# Side-chain swaps in an antibody against Protein yippee-like

The target is Protein yippee-like: MGLIYRRFLDGHSRVYCCSECKTHLSHSEALMSKAFQGHHGRAWLFHDVVNIIQGQPQDRPMTTGQHTVCDIFCINCQAVLGWKYEKAFEEDQKYKEGKFILERSLLCEVSA

The starting antibody Fv, numbered sequentially along each chain (H: heavy, L: light; target residues unprefixed): VH: EVTLKESGPALVKPTQTLTLTCTFSGFSMSTTGVSVGWIRQPPGKALEWLANIYHDDSKIYNPSLKNRLTISKDTSKNQVVLTMTNMDPVDTATYYCARIRRQTFDVWGQGTMVTVSS VL: DIQMTQSPSSLSASVGDRVTITCLASEDIYDLLAWYQQKPGKAPKLLIYAADKLESGVPSRFSGSGSGTDYTLTISSLQPEDFATYYCQQHYSVIFTFGGGTKVEIK

Structure prediction before any mutation:
Amino acid sequence: MGLIYRRFLDGHSRVYCCSECKTHLSHSEALMSKAFQGHHGRAWLFHDVVNIIQGQPQDRPMTTGQHTVCDIFCINCQAVLGWKYEKAFEEDQKYKEGKFILERSLLCEVSA
Amino acid sequence: EVTLKESGPALVKPTQTLTLTCTFSGFSMSTTGVSVGWIRQPPGKALEWLANIYHDDSKIYNPSLKNRLTISKDTSKNQVVLTMTNMDPVDTATYYCARIRRQTFDVWGQGTMVTVSS
Amino acid sequence: DIQMTQSPSSLSASVGDRVTITCLASEDIYDLLAWYQQKPGKAPKLLIYAADKLESGVPSRFSGSGSGTDYTLTISSLQPEDFATYYCQQHYSVIFTFGGGTKVEIK
């Protein structure tokens, strides 16, 4: 494996971390919505997530229509964290493209 | 200091297209999680959210109005533009732009009254 | 869409009174509820976000509470400058919705 960059998310009111290894993943300013569901309960939509590995694209039918998503994994411990939306087939769902889902149960948070 | 100011016509005829510009200062749309939204308020009535635009150019529209609304930004000019087609007298309202942080409208412009009348 | 129902639509109170305004969501919004104050002829002002977090510069007589679908704004001792209309807004969904407003009048 080549050099892996791990980003520390300083200067934010809350930082969300991998529950397993505490690697920083995202922050409260990148949070877009808490009104999502994942495989393990509640999931949160973020504009940006760091320190992840992106898996292969998969087409998945969802309540809001067909999507293409990639599973995302912690770069440090490889825990499954959620997914990235690559494509949304319904026009009113296209705001999700390029956005990340992190499953709430797989996160911990640190106050700034 | 963070400020936003709405500009555009005060009077629009039915069926015309309304274009409103929000000019802001004291913050940048290049910052993750910072966005600008539009809200309107008919005289004596409640607030109605219209649209948001985010730093990454993602756009979300009120579903009841989405076929009439277009939102865009010019980050270099610190401007956000809202276009609303097929105006009707019921669209008479004060139109506000506001900064969005933590999914709330934490700083508002003063508003601009738009009257739709023959 | 998540519907927000405010009550009462208006109320009258005296300076010094404790005032309570209720906002009811059509589904659980997980404490992601904001309150705004709007004085006549002015833009709204954010008071509270995330149900109970006081925005900077807002007087401590304002407080928010609630959970699930039921949320409350309380003014512990009403002042003359608190004459205004108050709106709730859920910020749980990417589709924002406001309550219908509560007008607070001085008796």
């Amino acid at each position: 494996m080549g050099l892996i960059y791990r980003r520390f998310l300083d200067g934010h009111s809350r930082v969300y971390c991998c529950s397993e290894c505490k690697t920083h993943l995202s922050h409260s300013e990148a949070l877009m919505s808490k009104a999502f569901q994942g495989h393990h309960g509640r999931a949160w939509l973020f504009h940006d997530v760091v320190n992840i590995i992106q898996g292969q694209p998969q087409d998945r039918p969802m309540t809001t229509g067909q999507h293409t998503v990639c599973d995302i994994f912690c770069i440090n411990c490889q825990a499954v964290l959620g997914w990235k939306y690559e494509k949304a087939f319904e026009e009113d769902q296209k705001y999700k493209e390029g956005k990340f889902i992190l499953e709430r149960s797989l996160l911990c948070e640190v106050s700034a | 200091e963070v400020t936003l100011k709405e500009s555009g016509p005060a009077l629009v005829k039915p069926t015309q297209t309304l274009t409103l510009t929000c000019t802001f200062s004291g913050f940048s749309m290049s910052t993750t999680g910072v966005s600008v939204g539009w809200i309107r308020q008919p005289p004596g009535k409640a607030l109605e959210w219209l649209a948001n635009i985010y730093h990454d150019d993602s756009k979300i529209y009120n579903p009841s109005l989405k076929n009439r609304l277009t939102i865009s930004k010019d980050t270099s000019k610190n401007q956000v533009v809202l276009t609303m087609t097929n105006m009707d007298p019921v669209d008479t309202a004060t139109y506000y732009c506001a900064r969005i942080r933590r999914q709330t409208f934490d700083v508002w412009g003063q508003g601009t009254m738009v009257t739709v009348s023959s | 869409d998540i519907q927000m129902t405010q009550s009462p639509s208006s109320l009258s109170a005296s300076v010094g009174d404790r005032v309570t305004i209720t906002c009811l969501a059509s589904e659980d919004i997980y404490d992601l509820l904001a309150w705004y104050q709007q004085k006549p002829g002015k833009a709204p002002k954010l008071l509270i976000y995330a149900a109970d977090k006081l925005e900077s510069g807002v007087p401590s007589r304002f407080s928010g509470s609630g959970s699930g679908t039921d949320y409350t704004l309380t003014i512990s001792s009403l002042q003359p400058e608190d004459f205004a209309t108050y709106y709730c807004q859920q910020h749980y969904s990417v589709i924002f919705t406001f309550g219908g407003g509560t007008k607070v009048e001085i008796k």

All structures and effects on binding here are computed predictions, not measurements.

## H:Thr32 to Phe

Is binding gained or reduced with H:Thr32 to Phe?

Result: Reduced, by prediction. This CDR-H1 threonine rests against the target's Ala30, whereas the variant cannot be placed reliably. The ring may be too bulky here.

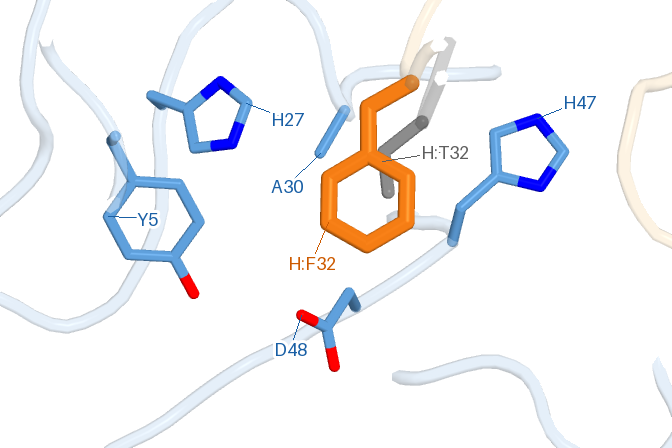
H:Thr32 (gray) to Phe (orange), with target residues including Ala30, His47 and Asp48 in blue. In every panel, a dashed line is a polar contact in that particular model; only those that persist from model to model count as bonds in the text.

## L:Tyr92 to Phe

Could you say whether L:Tyr92 to Phe is a favourable swap?

Result: Neutral for predicted binding, so tyrosine stays. This CDR-L3 residue loses its hydrogen bond to Arg42 but keeps its backbone hydrogen bond to Ser33 and its packing against Lys34 and Ala35. The hydroxyl appears dispensable.

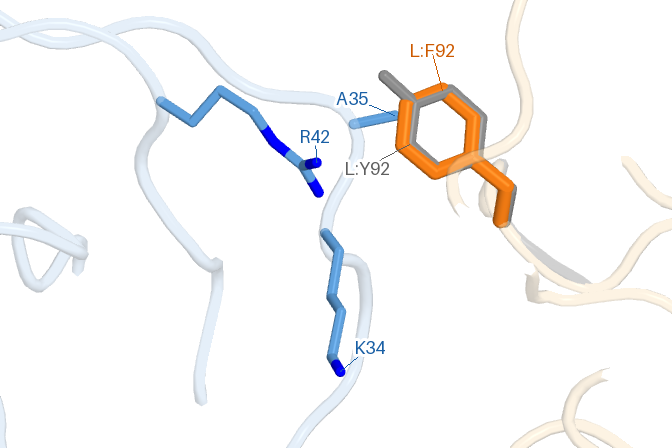
L:Tyr92 to Phe, with target Lys34, Ala35 and Arg42.

## L:Tyr30 to Phe

Does L:Tyr30 to Phe tend to improve binding or spoil it?

Result: It is predicted to do neither, and the swap is set aside. The CDR-L1 ring still lies against Arg42 without hydrogen bonding to it, suggesting that this bond adds little.

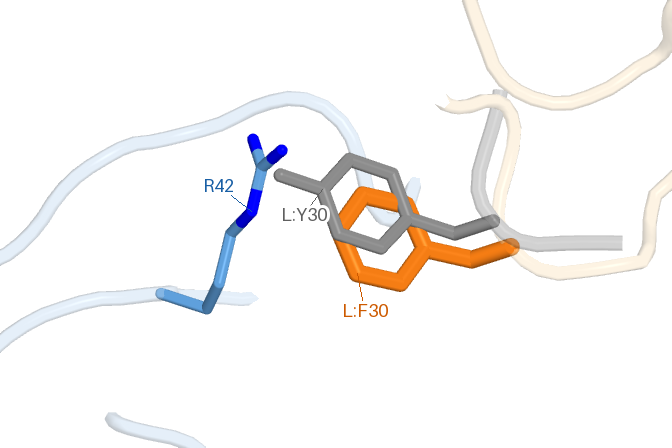
L:Tyr30 to Phe, beside target Arg42.

## H:Ile60 to Trp

The H:Ile60 to Trp variant and the working design bind about equally: true or false?

Result: False; the variant is predicted to bind far worse. In CDR-H2, isoleucine makes hydrophobic contact with Met32 and Tyr95. Tryptophan yields no dependable binding arrangement, perhaps because its broad rings cannot fit there.

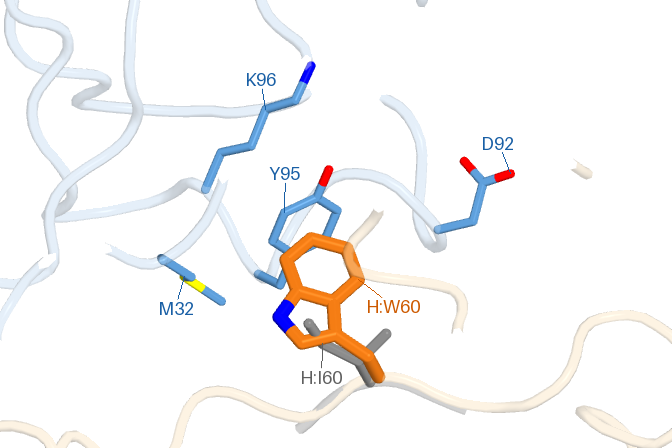
H:Ile60 to Trp, laid onto the earlier design's pose, with target Met32, Asp92, Tyr95 and Lys96.

## H:His55 to Gln

Does H:His55 to Gln reduce binding?

Result: Yes, predicted binding falls sharply. The CDR-H2 histidine sits against the target's His47, and with glutamine the antibody's placement becomes uncertain. A flexible amide may be a poor substitute for a flat ring.

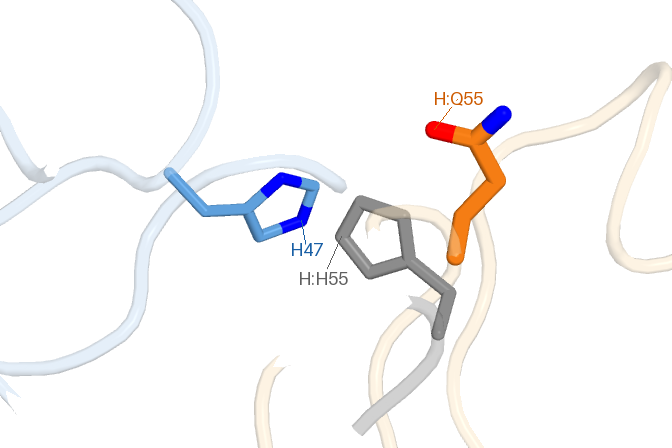
H:His55 to Gln, beside target His47.

## H:Ile60 to Met

Suppose we swap H:Ile60 to Met. Would the antibody become a poorer binder?

Result: Yes, a far poorer one in the prediction. Isoleucine's packing with Met32 and Tyr95 again gives way to an uncertain complex. Methionine is hydrophobic and similar in volume, so the compact, branched shape probably matters.

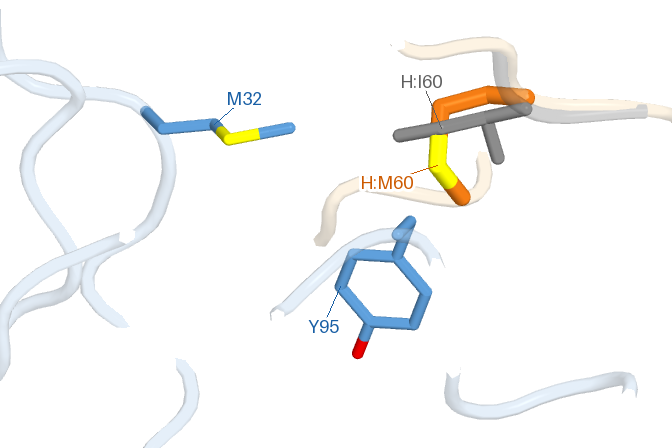
H:Ile60 to Met, with target Met32 and Tyr95.

## L:Val94 to Ile

Is binding gained or reduced with L:Val94 to Ile?

Result: Reduced, as modelled. Valine in CDR-L3 touches Tyr95, and isoleucine reaches Met32 as well. The contacts do not explain the loss, but they show that touching more of the target need not help.

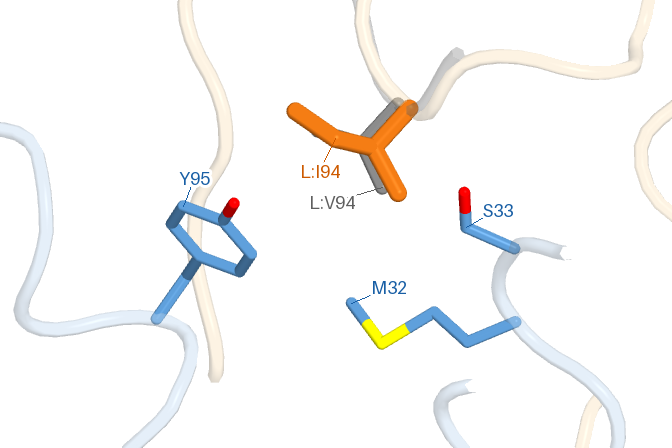
L:Val94 to Ile, with target Met32, Ser33 and Tyr95.

## L:Ser93 to Leu

Would you call L:Ser93 to Leu a favourable swap?

Result: No, it is predicted to be strongly unfavourable. This CDR-L3 serine only grazes Ser33 and Ala35, yet leucine leaves the complex without a trustworthy geometry. Its bulk might disturb the close approach of neighbouring L:Tyr92 to the target.

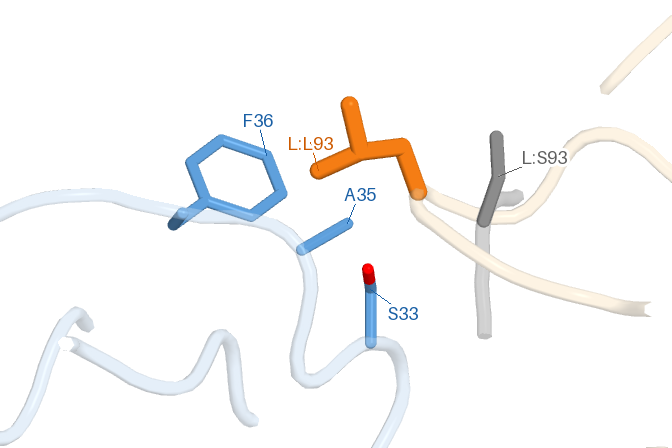
L:Ser93 to Leu, laid onto the earlier design's pose, with target Ser33, Ala35 and Phe36.

## L:Val94 to Tyr

Can you tell me whether L:Val94 to Tyr tends to improve or spoil binding?

Result: It spoils predicted binding badly. Where valine meets Tyr95, tyrosine finds no convincing fit. Together with the isoleucine trial, this suggests little room for a larger side chain.

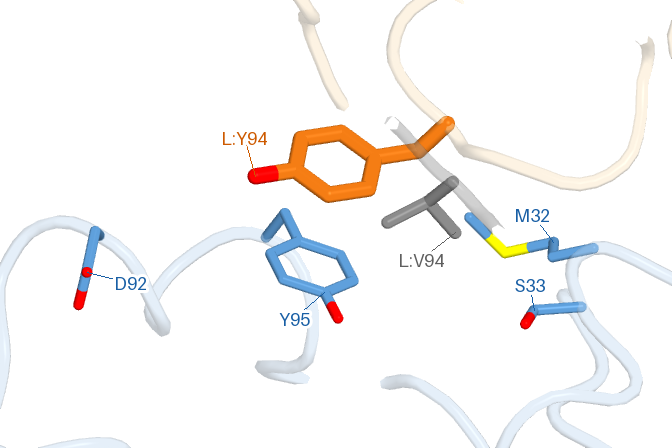
L:Val94 to Tyr, with target Met32, Ser33, Asp92 and Tyr95.

## L:Tyr30 to Asp

The L:Tyr30 to Asp variant and the working design bind about equally: true or false?

Result: False; the variant is expected to bind better and becomes the working design. The residue gives up Arg42 to lie against Lys34 and form a salt bridge with it. Since phenylalanine made no real difference, the negative charge beside that lysine is a plausible cause.

Other contacts shift too. L:Tyr92 gains a backbone-to-backbone hydrogen bond with Lys34, H:Thr32 meets His47 and H:Ser58 meets Tyr95, while H:Ile60 leaves Met32.

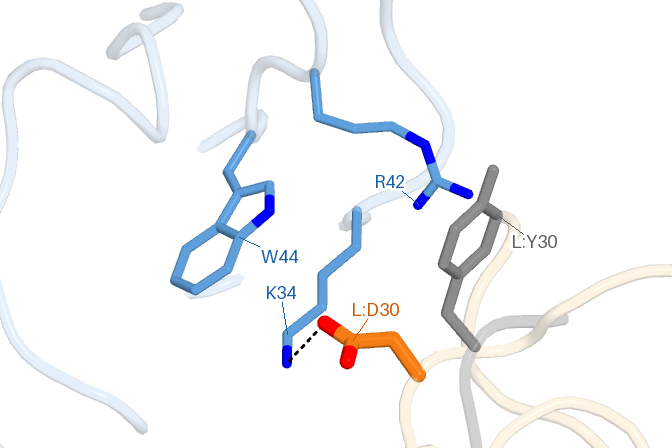
L:Tyr30 to Asp, with target Lys34, Arg42 and Trp44.

## H:Ser35 to Gly

Does H:Ser35 to Gly reduce binding?

Result: No, computed binding increases, and the swap joins L:Asp30 in the working design. Neither residue at this CDR-H1 position touches the target consistently, and H:Thr32 loses its contact with His47. The contacts leave the gain unexplained.

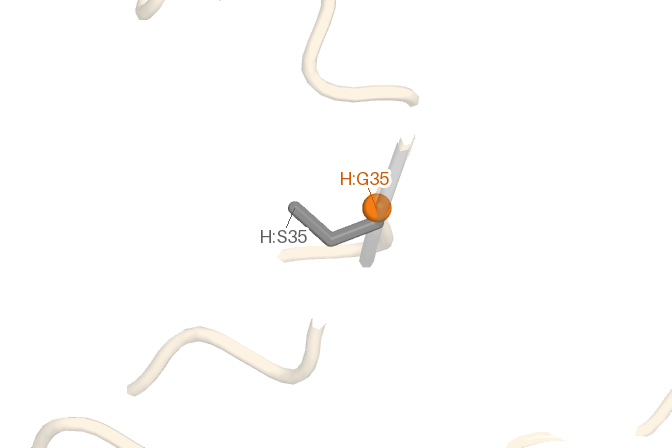
H:Ser35 to Gly, with no target residue near enough to draw.

## H:Tyr54 to Asp

Suppose we swap H:Tyr54 to Asp. Would the antibody become a poorer binder?

Result: Yes, a poorer one, by prediction. The CDR-H2 tyrosine spans Met32 and His47, while aspartate reaches only His47. A salt bridge from H:Arg101 to Glu29 also disappears. A short, charged side chain seems ill suited to covering nonpolar Met32.

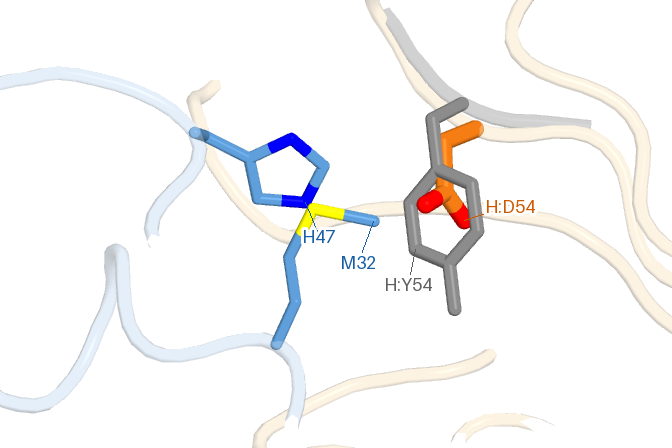
H:Tyr54 to Asp, with target Met32 and His47.

## H:Asp56 to Tyr

Is binding gained or reduced with H:Asp56 to Tyr?

Result: Greatly reduced, as modelled. This CDR-H2 aspartate forms a salt bridge with Lys99. Tyrosine instead touches Met32, His47 and Lys99 and makes a backbone hydrogen bond to that lysine, while H:Ser58 gains a hydrogen bond to Tyr95's backbone.

However, H:Thr32 comes off Ala30, and H:Tyr54 off Met32 and His47. The new contacts apparently cannot repay the lost charge pair and displaced packing.

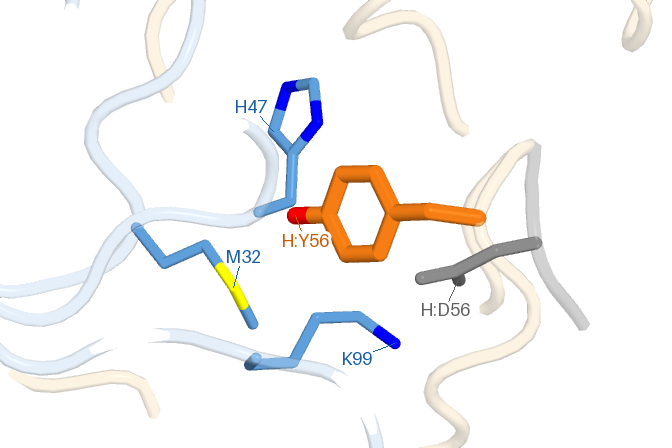
H:Asp56 to Tyr, with target Met32, His47 and Lys99.

## H:Thr32 to Tyr

Could you say whether H:Thr32 to Tyr is favourable for binding?

Result: No, the prediction is unfavourable. Tyrosine trades threonine's contact with Ala30 for contact with Asp48. Both aromatic swaps here fare worse, suggesting that a small residue better suits the surface around Ala30.

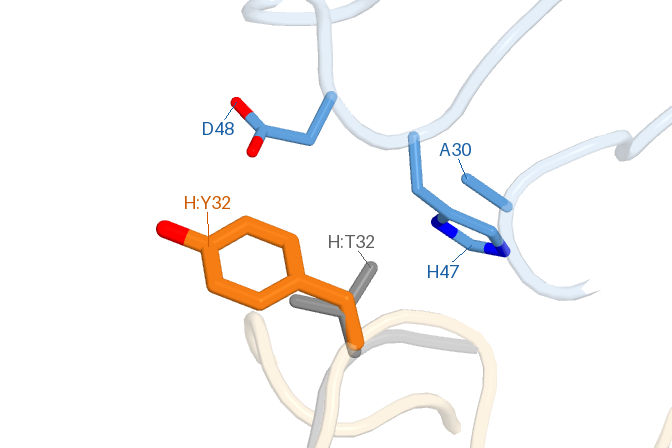
H:Thr32 to Tyr, with target Ala30, His47 and Asp48.

## H:Asp56 to Trp

Does H:Asp56 to Trp tend to improve binding or spoil it?

Result: It is predicted to spoil it severely. Tryptophan cannot make the salt bridge to Lys99, and no reliable complex emerges. As with tyrosine, aromatic bulk seems a poor replacement for a small acid.

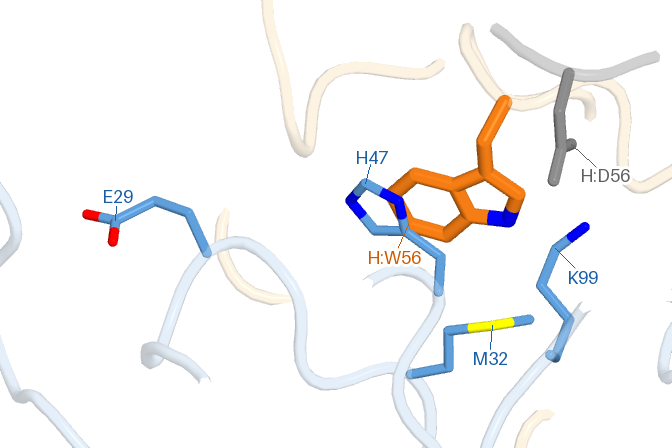
H:Asp56 to Trp, with target Glu29, Met32, His47 and Lys99.

## L:Leu32 to Ala

The L:Leu32 to Ala variant and the working design bind about equally: true or false?

Result: False; the variant is predicted to bind better, and the swap is kept. Leucine in CDR-L1 leans on Lys34, whereas alanine makes no lasting target contact. Meanwhile, L:Asp30 gains a backbone hydrogen bond to Lys34, and L:Tyr92 a backbone-to-backbone bond with Ala35. Removing bulk may let this target loop settle closer.

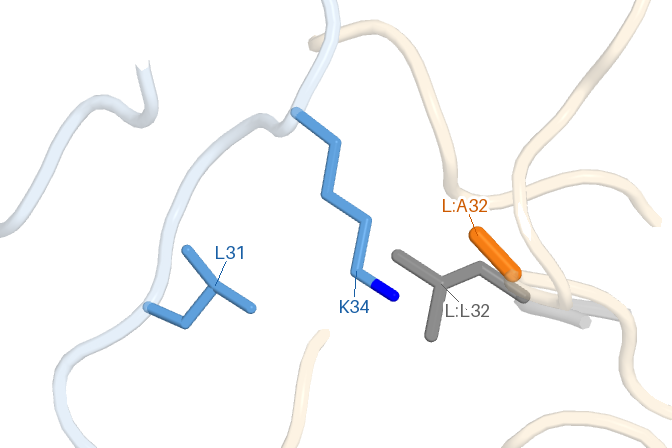
L:Leu32 to Ala, with target Leu31 and Lys34.

## What does this target want from a binder?

The best design in this series combines L:Tyr30 to Asp, H:Ser35 to Gly and L:Leu32 to Ala. It is predicted to bind far better than the start, with a confidently modelled interface.

Its sequence: VH: EVTLKESGPALVKPTQTLTLTCTFSGFSMSTTGVGVGWIRQPPGKALEWLANIYHDDSKIYNPSLKNRLTISKDTSKNQVVLTMTNMDPVDTATYYCARIRRQTFDVWGQGTMVTVSS VL: DIQMTQSPSSLSASVGDRVTITCLASEDIDDALAWYQQKPGKAPKLLIYAADKLESGVPSRFSGSGSGTDYTLTISSLQPEDFATYYCQQHYSVIFTFGGGTKVEIK

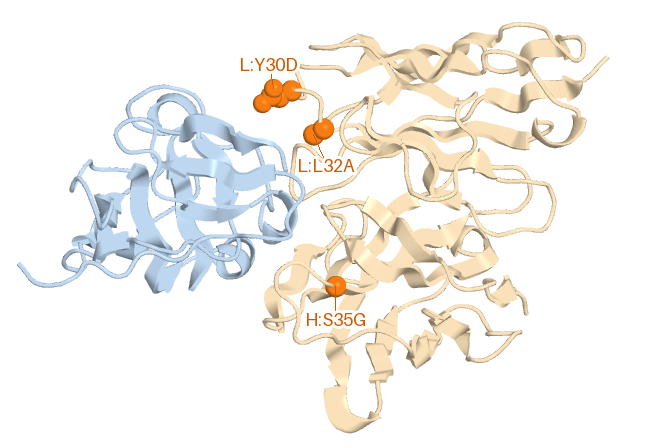
The final complex, with the target pale blue, the binder pale orange and side chains that differ from the start as orange spheres.

Along the target loop from Met32 to Ala35, the predictions favour backbone hydrogen bonds and close packing. That means an aromatic ring at L:92, an acid at L:30 facing Lys34, and small residues at L:32 and L:93. They also favour glycine at H:35, for unclear reasons.

Around Met32, His47 and Tyr95, they favour the rings of H:Tyr54 and H:His55 and the compact branches of H:Ile60 and L:Val94, with H:Thr32 against nearby Ala30. H:Gln103 also contacts Met32, though no trial tests it.

Opposite Lys99, they favour the charge of H:Asp56, accompanied by a hydrogen bond from H:Ser58. The final model also pairs H:Arg101 and H:Arg102 with Glu29, and L:Asp28 with Arg42, while leaving L:Lys53 near the like-charged Arg14; these positions are untested.

The predictions argue against enlarging H:32, L:93 or L:94, reshaping H:Ile60, removing the rings at H:54 and H:55, or trading H:Asp56 for an aromatic residue.